The target is a HAD family hydrolase from a Planctomycetota bacterium: MAGGKPAFVALDWNGTVVPFFGLEPYLGALEIVADWRSQDLLVFVVSRAGQKTIERDVERTGLLNDGVFGCADKGPILQDLCARYGDGILLGDHPTDLRAACTAGIPFLQAGLEGQPRLSEADGYYREWGEVQLLVEALWGSTP

The starting design is a 78-residue minibinder: NEEQSLLDQIAWYEWKLGALLKHIKEALAEILAMEDLGSEEYSVAVDNLFAEIDNFIDDAPLYADIIRRLFEYRRRNR

The predicted pose of the binder on its target:
């Protein structure tokens, strides 16, 4: 991947920000996302859930974001975001997330927050949100 | 490679479907032990149970598809 800060991070929901609808977000998720937005990184939620369901659950958690999309097929949404804003990164735990990221031509960082088996095609894997910033920075090509 | 990717996904779905089935069994047992069937707590528990069942239903065909694709790949490359 060419170096440079991406324009956005797209987030899956269940297994990535929360374990499941109605539950508390994983430790660090809300704070790290807020920090990304303070650095002018756009944050989108992209979920296979229905639009009203995902909107309600995102609102419940207070996760700061720049858009929430409930869609059966994430690939086209990610392609549209890339066309509008530039390159992005997808964080998610599910094989369909990996496939959507590949379709859009963006990196996929796999959430293993519940011990999900590693998908070898993922561009990174993290077991807690505290690890994610270094992985994102590595994709940017930014280092001290 | 393609075969390793398909095998990784099979392992992922085996883990996921197992986890969902375990959670469904536990949730059902808890619901069946509840006494106040008119409570909001009961209604929410039932809704959550069916949400987990729906996740199982959504992922099971994907698992089957990945296995099918593994055998199609192996046929092409024998």
């Amino acid at each position: 991947m060419a170096g440079g800060k991406p324009a956005f991070v797209a987030l899956d929901w269940n297994g990535t920000v929360v374990p499941f609808f109605g539950l508390e977000p994983y430790l660090g998720a809300l704070e790290i996302v807020a920090d990304w937005r303070s650095q002018d990184l756009l944050v989108f939620v992209v979920s296979r859930a229905g639009q009203k369901t995902i909107e309600r659950d995102v609102e419940r958690t207070g996760l700061l974001n720049d858009g929430v999309f409930g869609c059966a097929d994430k690939g086209p949404i990610l392609q549209d975001l890339c066309a509008r804003y530039g390159d992005g990164i997808l964080l998610g735990d599910h094989p369909t997330d990996l496939r959507a990221a590949c379709t859009a031509g963006i990196p996929f960082l796999q959430a293993g927050l519940e011990g999900q088996p590693r998908l070898s095609e993922a561009d990174g894997y993290y077991r807690e949100w505290g690890e994610v910033q270094l992985l994102v920075e590595a994709l940017w090509g930014s280092t001290p | 490679n393609e075969e390793q990717s398909l095998l990784d996904q099979i392992a992922w779905y085996e883990w996921k479907l197992g986890a969902l089935l375990k959670h469904i069994k536990e949730a059902l047992a808890e619901i069946l032990a509840m006494e106040d069937l008119g409570s909001e707590e009961y209604s929410v528990a039932v809704d959550n149970l069916f949400a987990e069942i729906d996740n199982f239903i959504d992922d099971a065909p994907l698992y089957a598809d990945i296995i099918r694709r593994l055998f199609e790949y192996r046929r092409r490359n024998r």

The site consists mostly of loops. The binder's first helix lies against target D93, H94 and P95 and the stretch from E114 to E121, while its second helix reaches target F20 and H94. All structures and outcomes here are computed predictions, untested by experiment. Each mutant makes one edit to the baseline, the best binder so far.

Problem: How does W12F stack up against the starting design on binding?

Solution: Far ahead, by prediction. On the first helix, phenylalanine keeps tryptophan's packing against target D93, H94, P95 and Q116, giving up L119 and a hydrogen bond to the D93 backbone. Binder K16 gains a salt bridge to target D93, and binder L20 and H23 reach target F20, so the smaller ring may let the helix settle better. W12F joins the baseline.

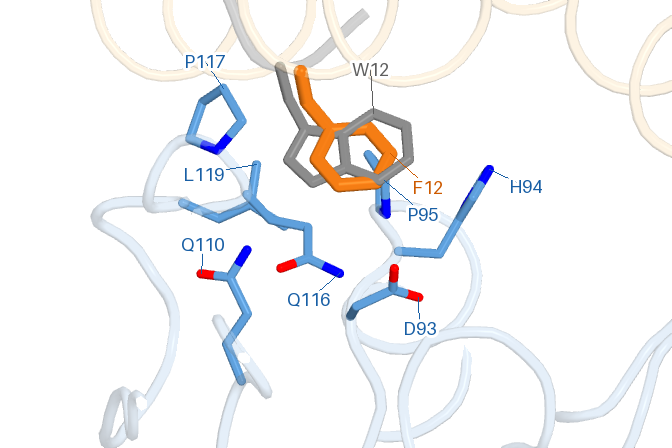
W12F, with the old side chain gray, the new one orange, and target residues including D93, H94, P95 and Q116 blue. In every panel, a dashed line is a polar contact in that particular model; some don't hold up in repeat predictions, and the text doesn't count them.

Problem: Does D47A weaken binding?

Solution: Yes, predicted binding falls sharply. D47, on the second helix, forms a salt bridge with target R56, whereas alanine makes no lasting contact. The pose shifts and binder V44 also loses R56, suggesting that the charge pair anchors this region.

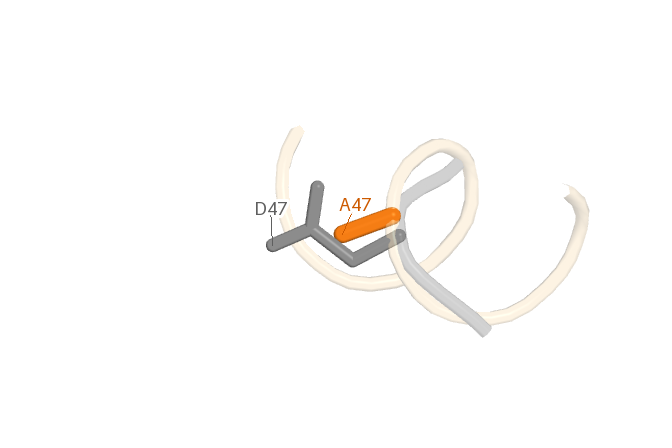
D47A, with the old binder overlaid on the new pose.

Problem: What's the likely effect of H23V?

Solution: Likely a large loss in binding. Both side chains touch target F20 from the first helix, but the mutant adopts a different pose. A short, branched valine may be a poor substitute for histidine's flat ring.

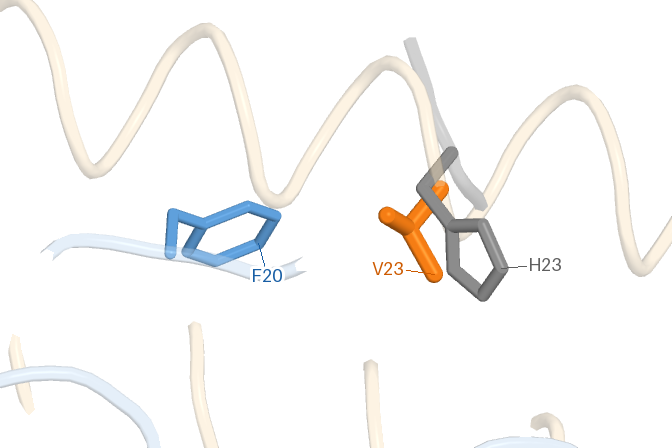
H23V beside target F20.

Problem: What's the verdict on D59S?

Solution: Unfavourable, with much weaker predicted binding. On the second helix, D59 pairs with the charge of target R48 and both hydrogen-bonds to and rests against target H94. Serine holds neither, probably because it is shorter and uncharged.

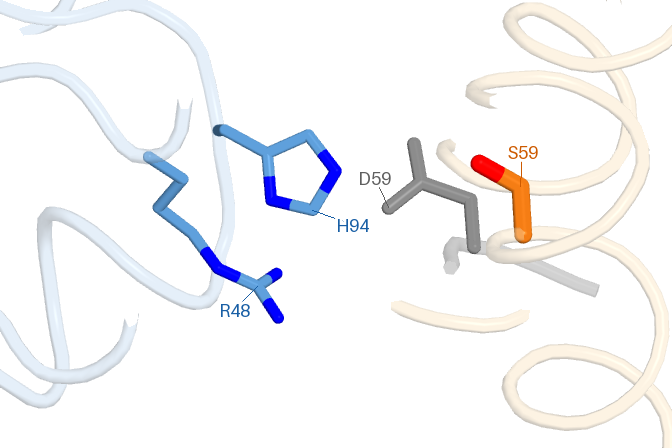
D59S with target R48 and H94.

Problem: Is Q9W affinity-enhancing, affinity-reducing or affinity-neutral?

Solution: Strongly affinity-reducing, as modelled. Tryptophan keeps this first-helix position's contact with target P95 and adds L119, but binder D8 loses its own contact with L119. The bulky ring may be crowding out its neighbour.

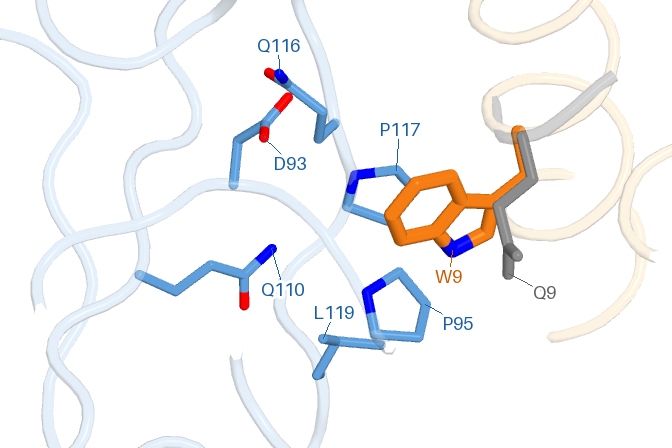
Q9W among target residues including P95 and L119.

Problem: How does D8G compare with the baseline?

Solution: Far behind in predicted binding. From the first helix, D8 lies against target L119 and hydrogen-bonds to the side chain and backbone of target S120. Glycine loses all of this, and the pose changes. Its flexibility may also loosen the helix.

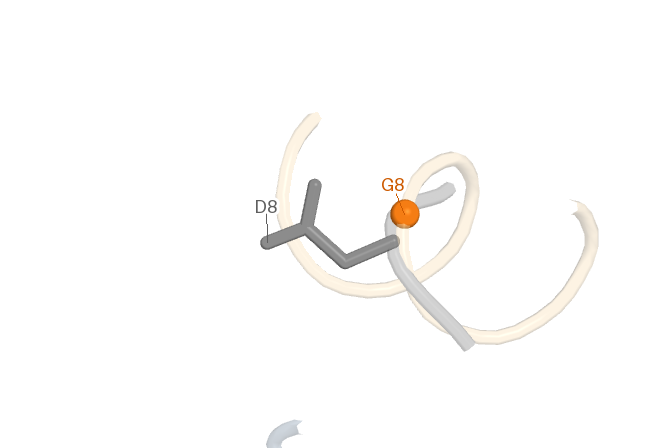
D8G, with the old binder superimposed on the new pose.

Problem: Does E52F weaken binding?

Solution: Yes, it is expected to. E52, on the second helix, hydrogen-bonds to target N14 and the F21 backbone while leaning on target F20 and F21. Phenylalanine finds no stable partner despite those nearby rings, which suggests that the polar bonds matter here.

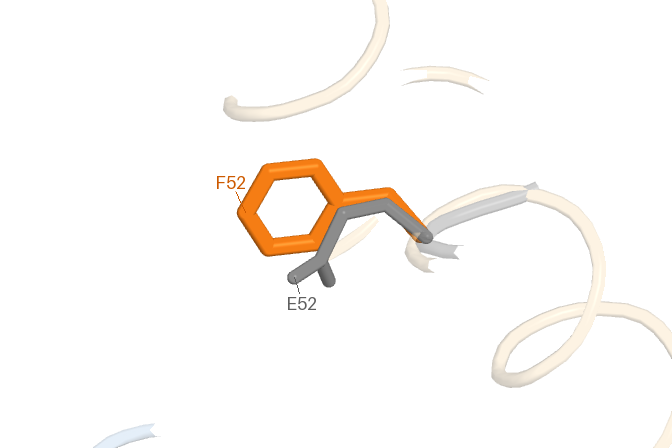
E52F, with the old binder laid over the new pose.

Problem: What's the likely effect of N55F?

Solution: Likely a gain in binding. N55, on the second helix, only grazes target N14 and F21, whereas phenylalanine nestles against both, plus target R48 and A49. The ring appears to fill underused space. Binder A11 also gains contact with target P117. The baseline becomes W12F/N55F.

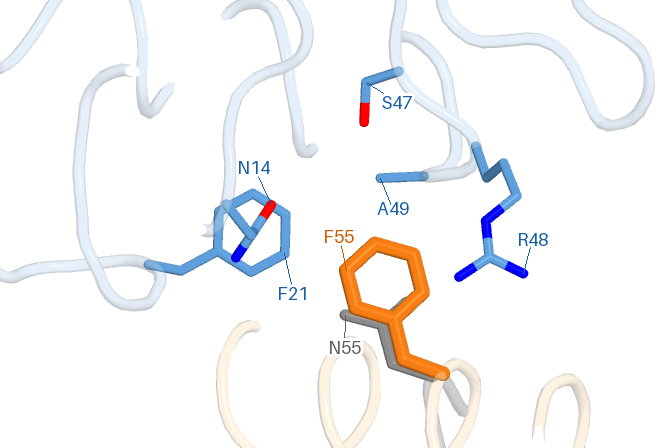
N55F with target N14, F21, S47, R48 and A49.

Problem: What's the verdict on E52R?

Solution: Unfavourable, with weaker computed binding. Arginine still touches target F20 but loses glutamate's hydrogen bonds and its packing with target F21. Like phenylalanine, its side chain cannot accept hydrogen bonds, which may explain both results.

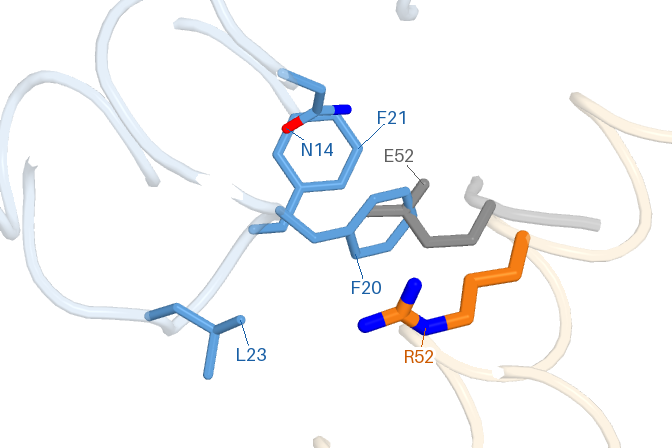
E52R with target N14, F20, F21 and L23.

Problem: Does S5A enhance affinity, reduce it or leave it alone?

Solution: It is predicted to be neutral. Near the start of the first helix, a hydrogen bond to target E121 gives way to simple packing against it, so that bond seems dispensable.

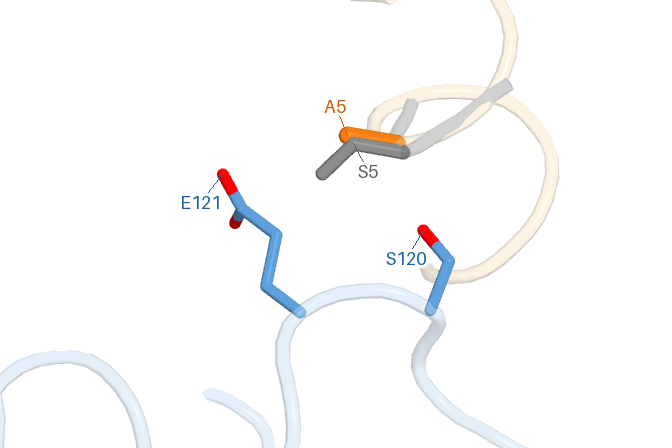
S5A near target S120 and E121.

Problem: How does H23Y stack up against the baseline?

Solution: Far behind in modelled binding. Tyrosine still meets target F20, but binder S5 and E52 lose hydrogen bonds to target E121 and F21 respectively, and binder F55 leaves target N14. Together with H23V, this suggests that histidine's particular size and polarity matter beyond simply having a ring.

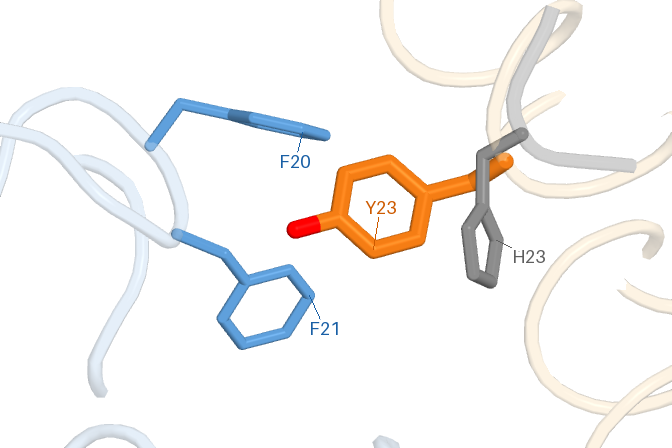
H23Y beside target F20 and F21.

Problem: Does A51S weaken binding?

Solution: Yes, according to the prediction. Alanine and serine both sit against target F21 from the second helix, so the contacts don't explain the loss. A hydroxyl may be unwelcome beside that nonpolar ring.

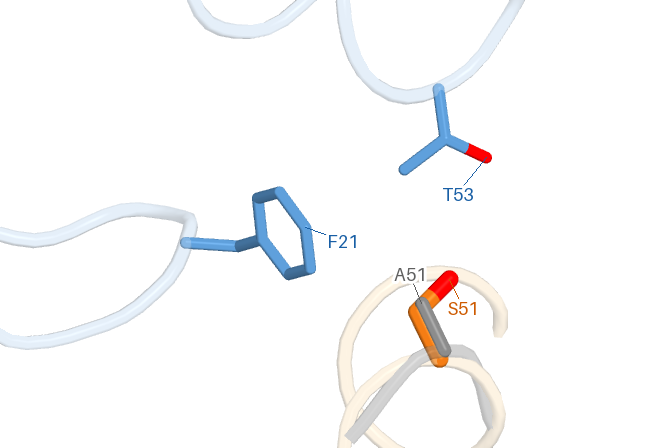
A51S with target F21 and T53.

Problem: What's the likely effect of A19S?

Solution: Likely no real change. Either residue merely brushes target F20 from the first helix. Binder A11 loses contact with target P117 at no apparent cost.

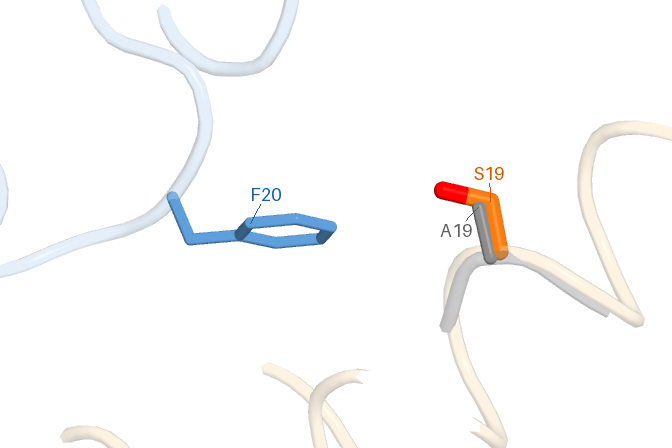
A19S near target F20.

Problem: What's the verdict on A51L?

Solution: Unfavourable, with far weaker predicted binding. Leucine keeps target F21 and reaches T53, but binder A11, K16 and V44 lose their respective contacts with target P117, D93 and R56. The extra bulk may wedge the surfaces apart. Taken with A51S, this points to a need for something both small and nonpolar.

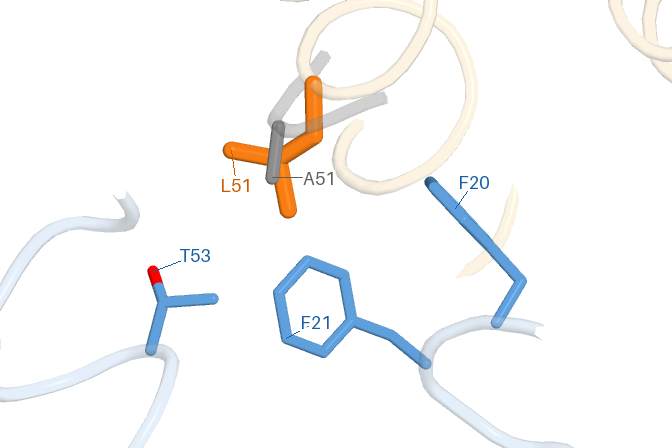
A51L with target F20, F21 and T53.

Problem: Is Y13I affinity-enhancing, affinity-reducing or affinity-neutral?

Solution: Affinity-neutral, as computed. On the first helix, isoleucine retains target P95 but lets go of H94, and binder A11 parts from target P117. Nonpolar contact with the proline may be enough here.

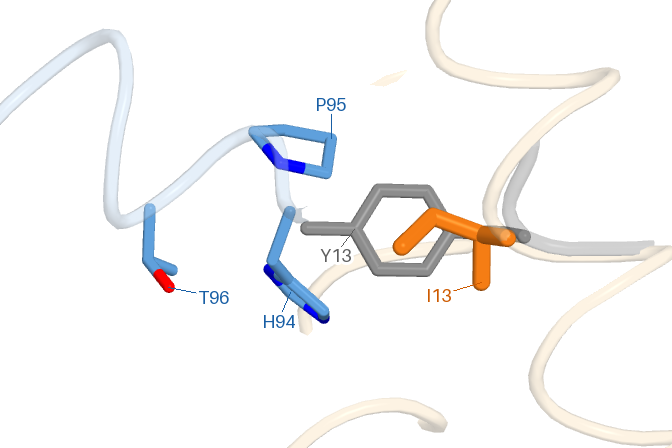
Y13I with target H94, P95 and T96.

Problem: How does Q9R compare with the baseline?

Solution: Roughly level in predicted binding. Arginine keeps target P95 and adds a salt bridge to target E121 without evident benefit. Its flexible chain may fit where tryptophan's rigid ring does not. The baseline keeps Q9.

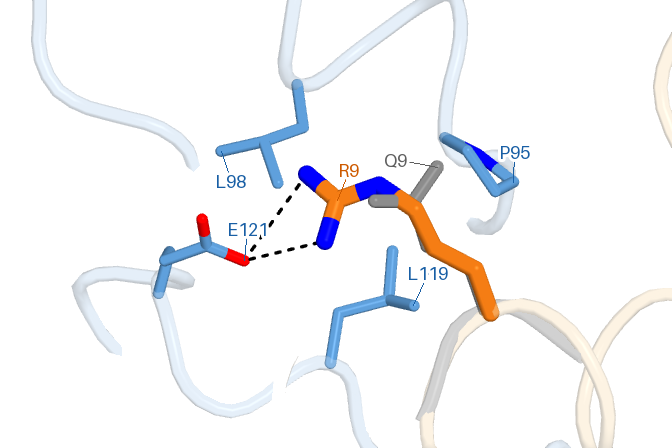
Q9R with target P95, L98, L119 and E121.

Problem: Does N48K weaken binding?

Solution: Yes, the predicted loss is large. N48, on the second helix, rests on target F21 and hydrogen-bonds to target R56. Lysine only skims target F20, F21 and G22, and binder K16 loses its salt bridge to target D93. Repulsion from R56 may contribute.

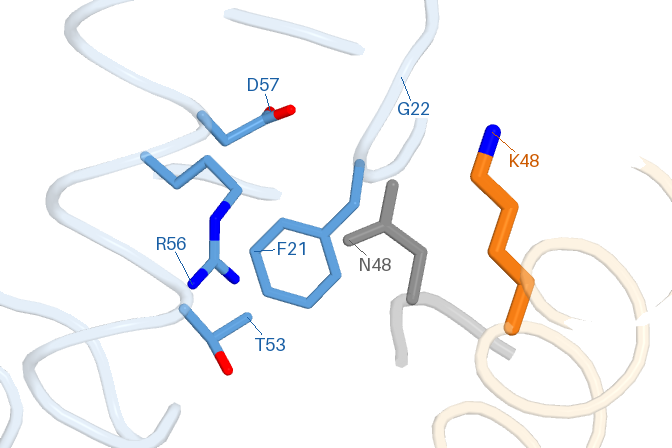
N48K with target F21, G22, T53, R56 and D57.

The best design overall is W12F/N55F, with a confidently modelled interface and far better predicted binding than the start: NEEQSLLDQIAFYEWKLGALLKHIKEALAEILAMEDLGSEEYSVAVDNLFAEIDFFIDDAPLYADIIRRLFEYRRRNR

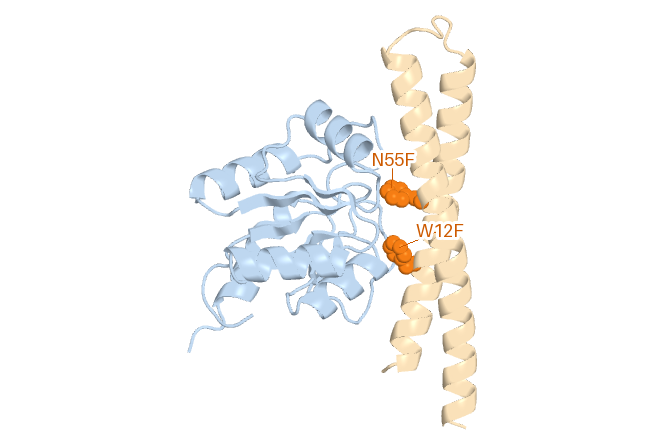
The whole final complex, with the target pale blue, the binder pale orange and the W12F/N55F side chains as orange spheres.

Against this target, the predictions favour phenylalanine at two binder positions: 12, against target D93, H94, P95 and Q116, and 55, against target N14, F21, R48 and A49. Around these they favour keeping the polar anchors: binder D8 with target S120, binder D47 and N48 with target R56, binder E52 with target N14 and the F21 backbone, and binder D59 with target R48 and H94. They also prefer histidine at binder position 23 and a small, nonpolar alanine at 51.

The binder tolerates S5A, Q9R, Y13I and A19S, with no predicted gain. The predictions argue against removing the acidic anchors, placing positive charge at binder position 48 or 52, or introducing tryptophan at 9 or leucine at 51, where a new local contact comes with losses elsewhere in the interface.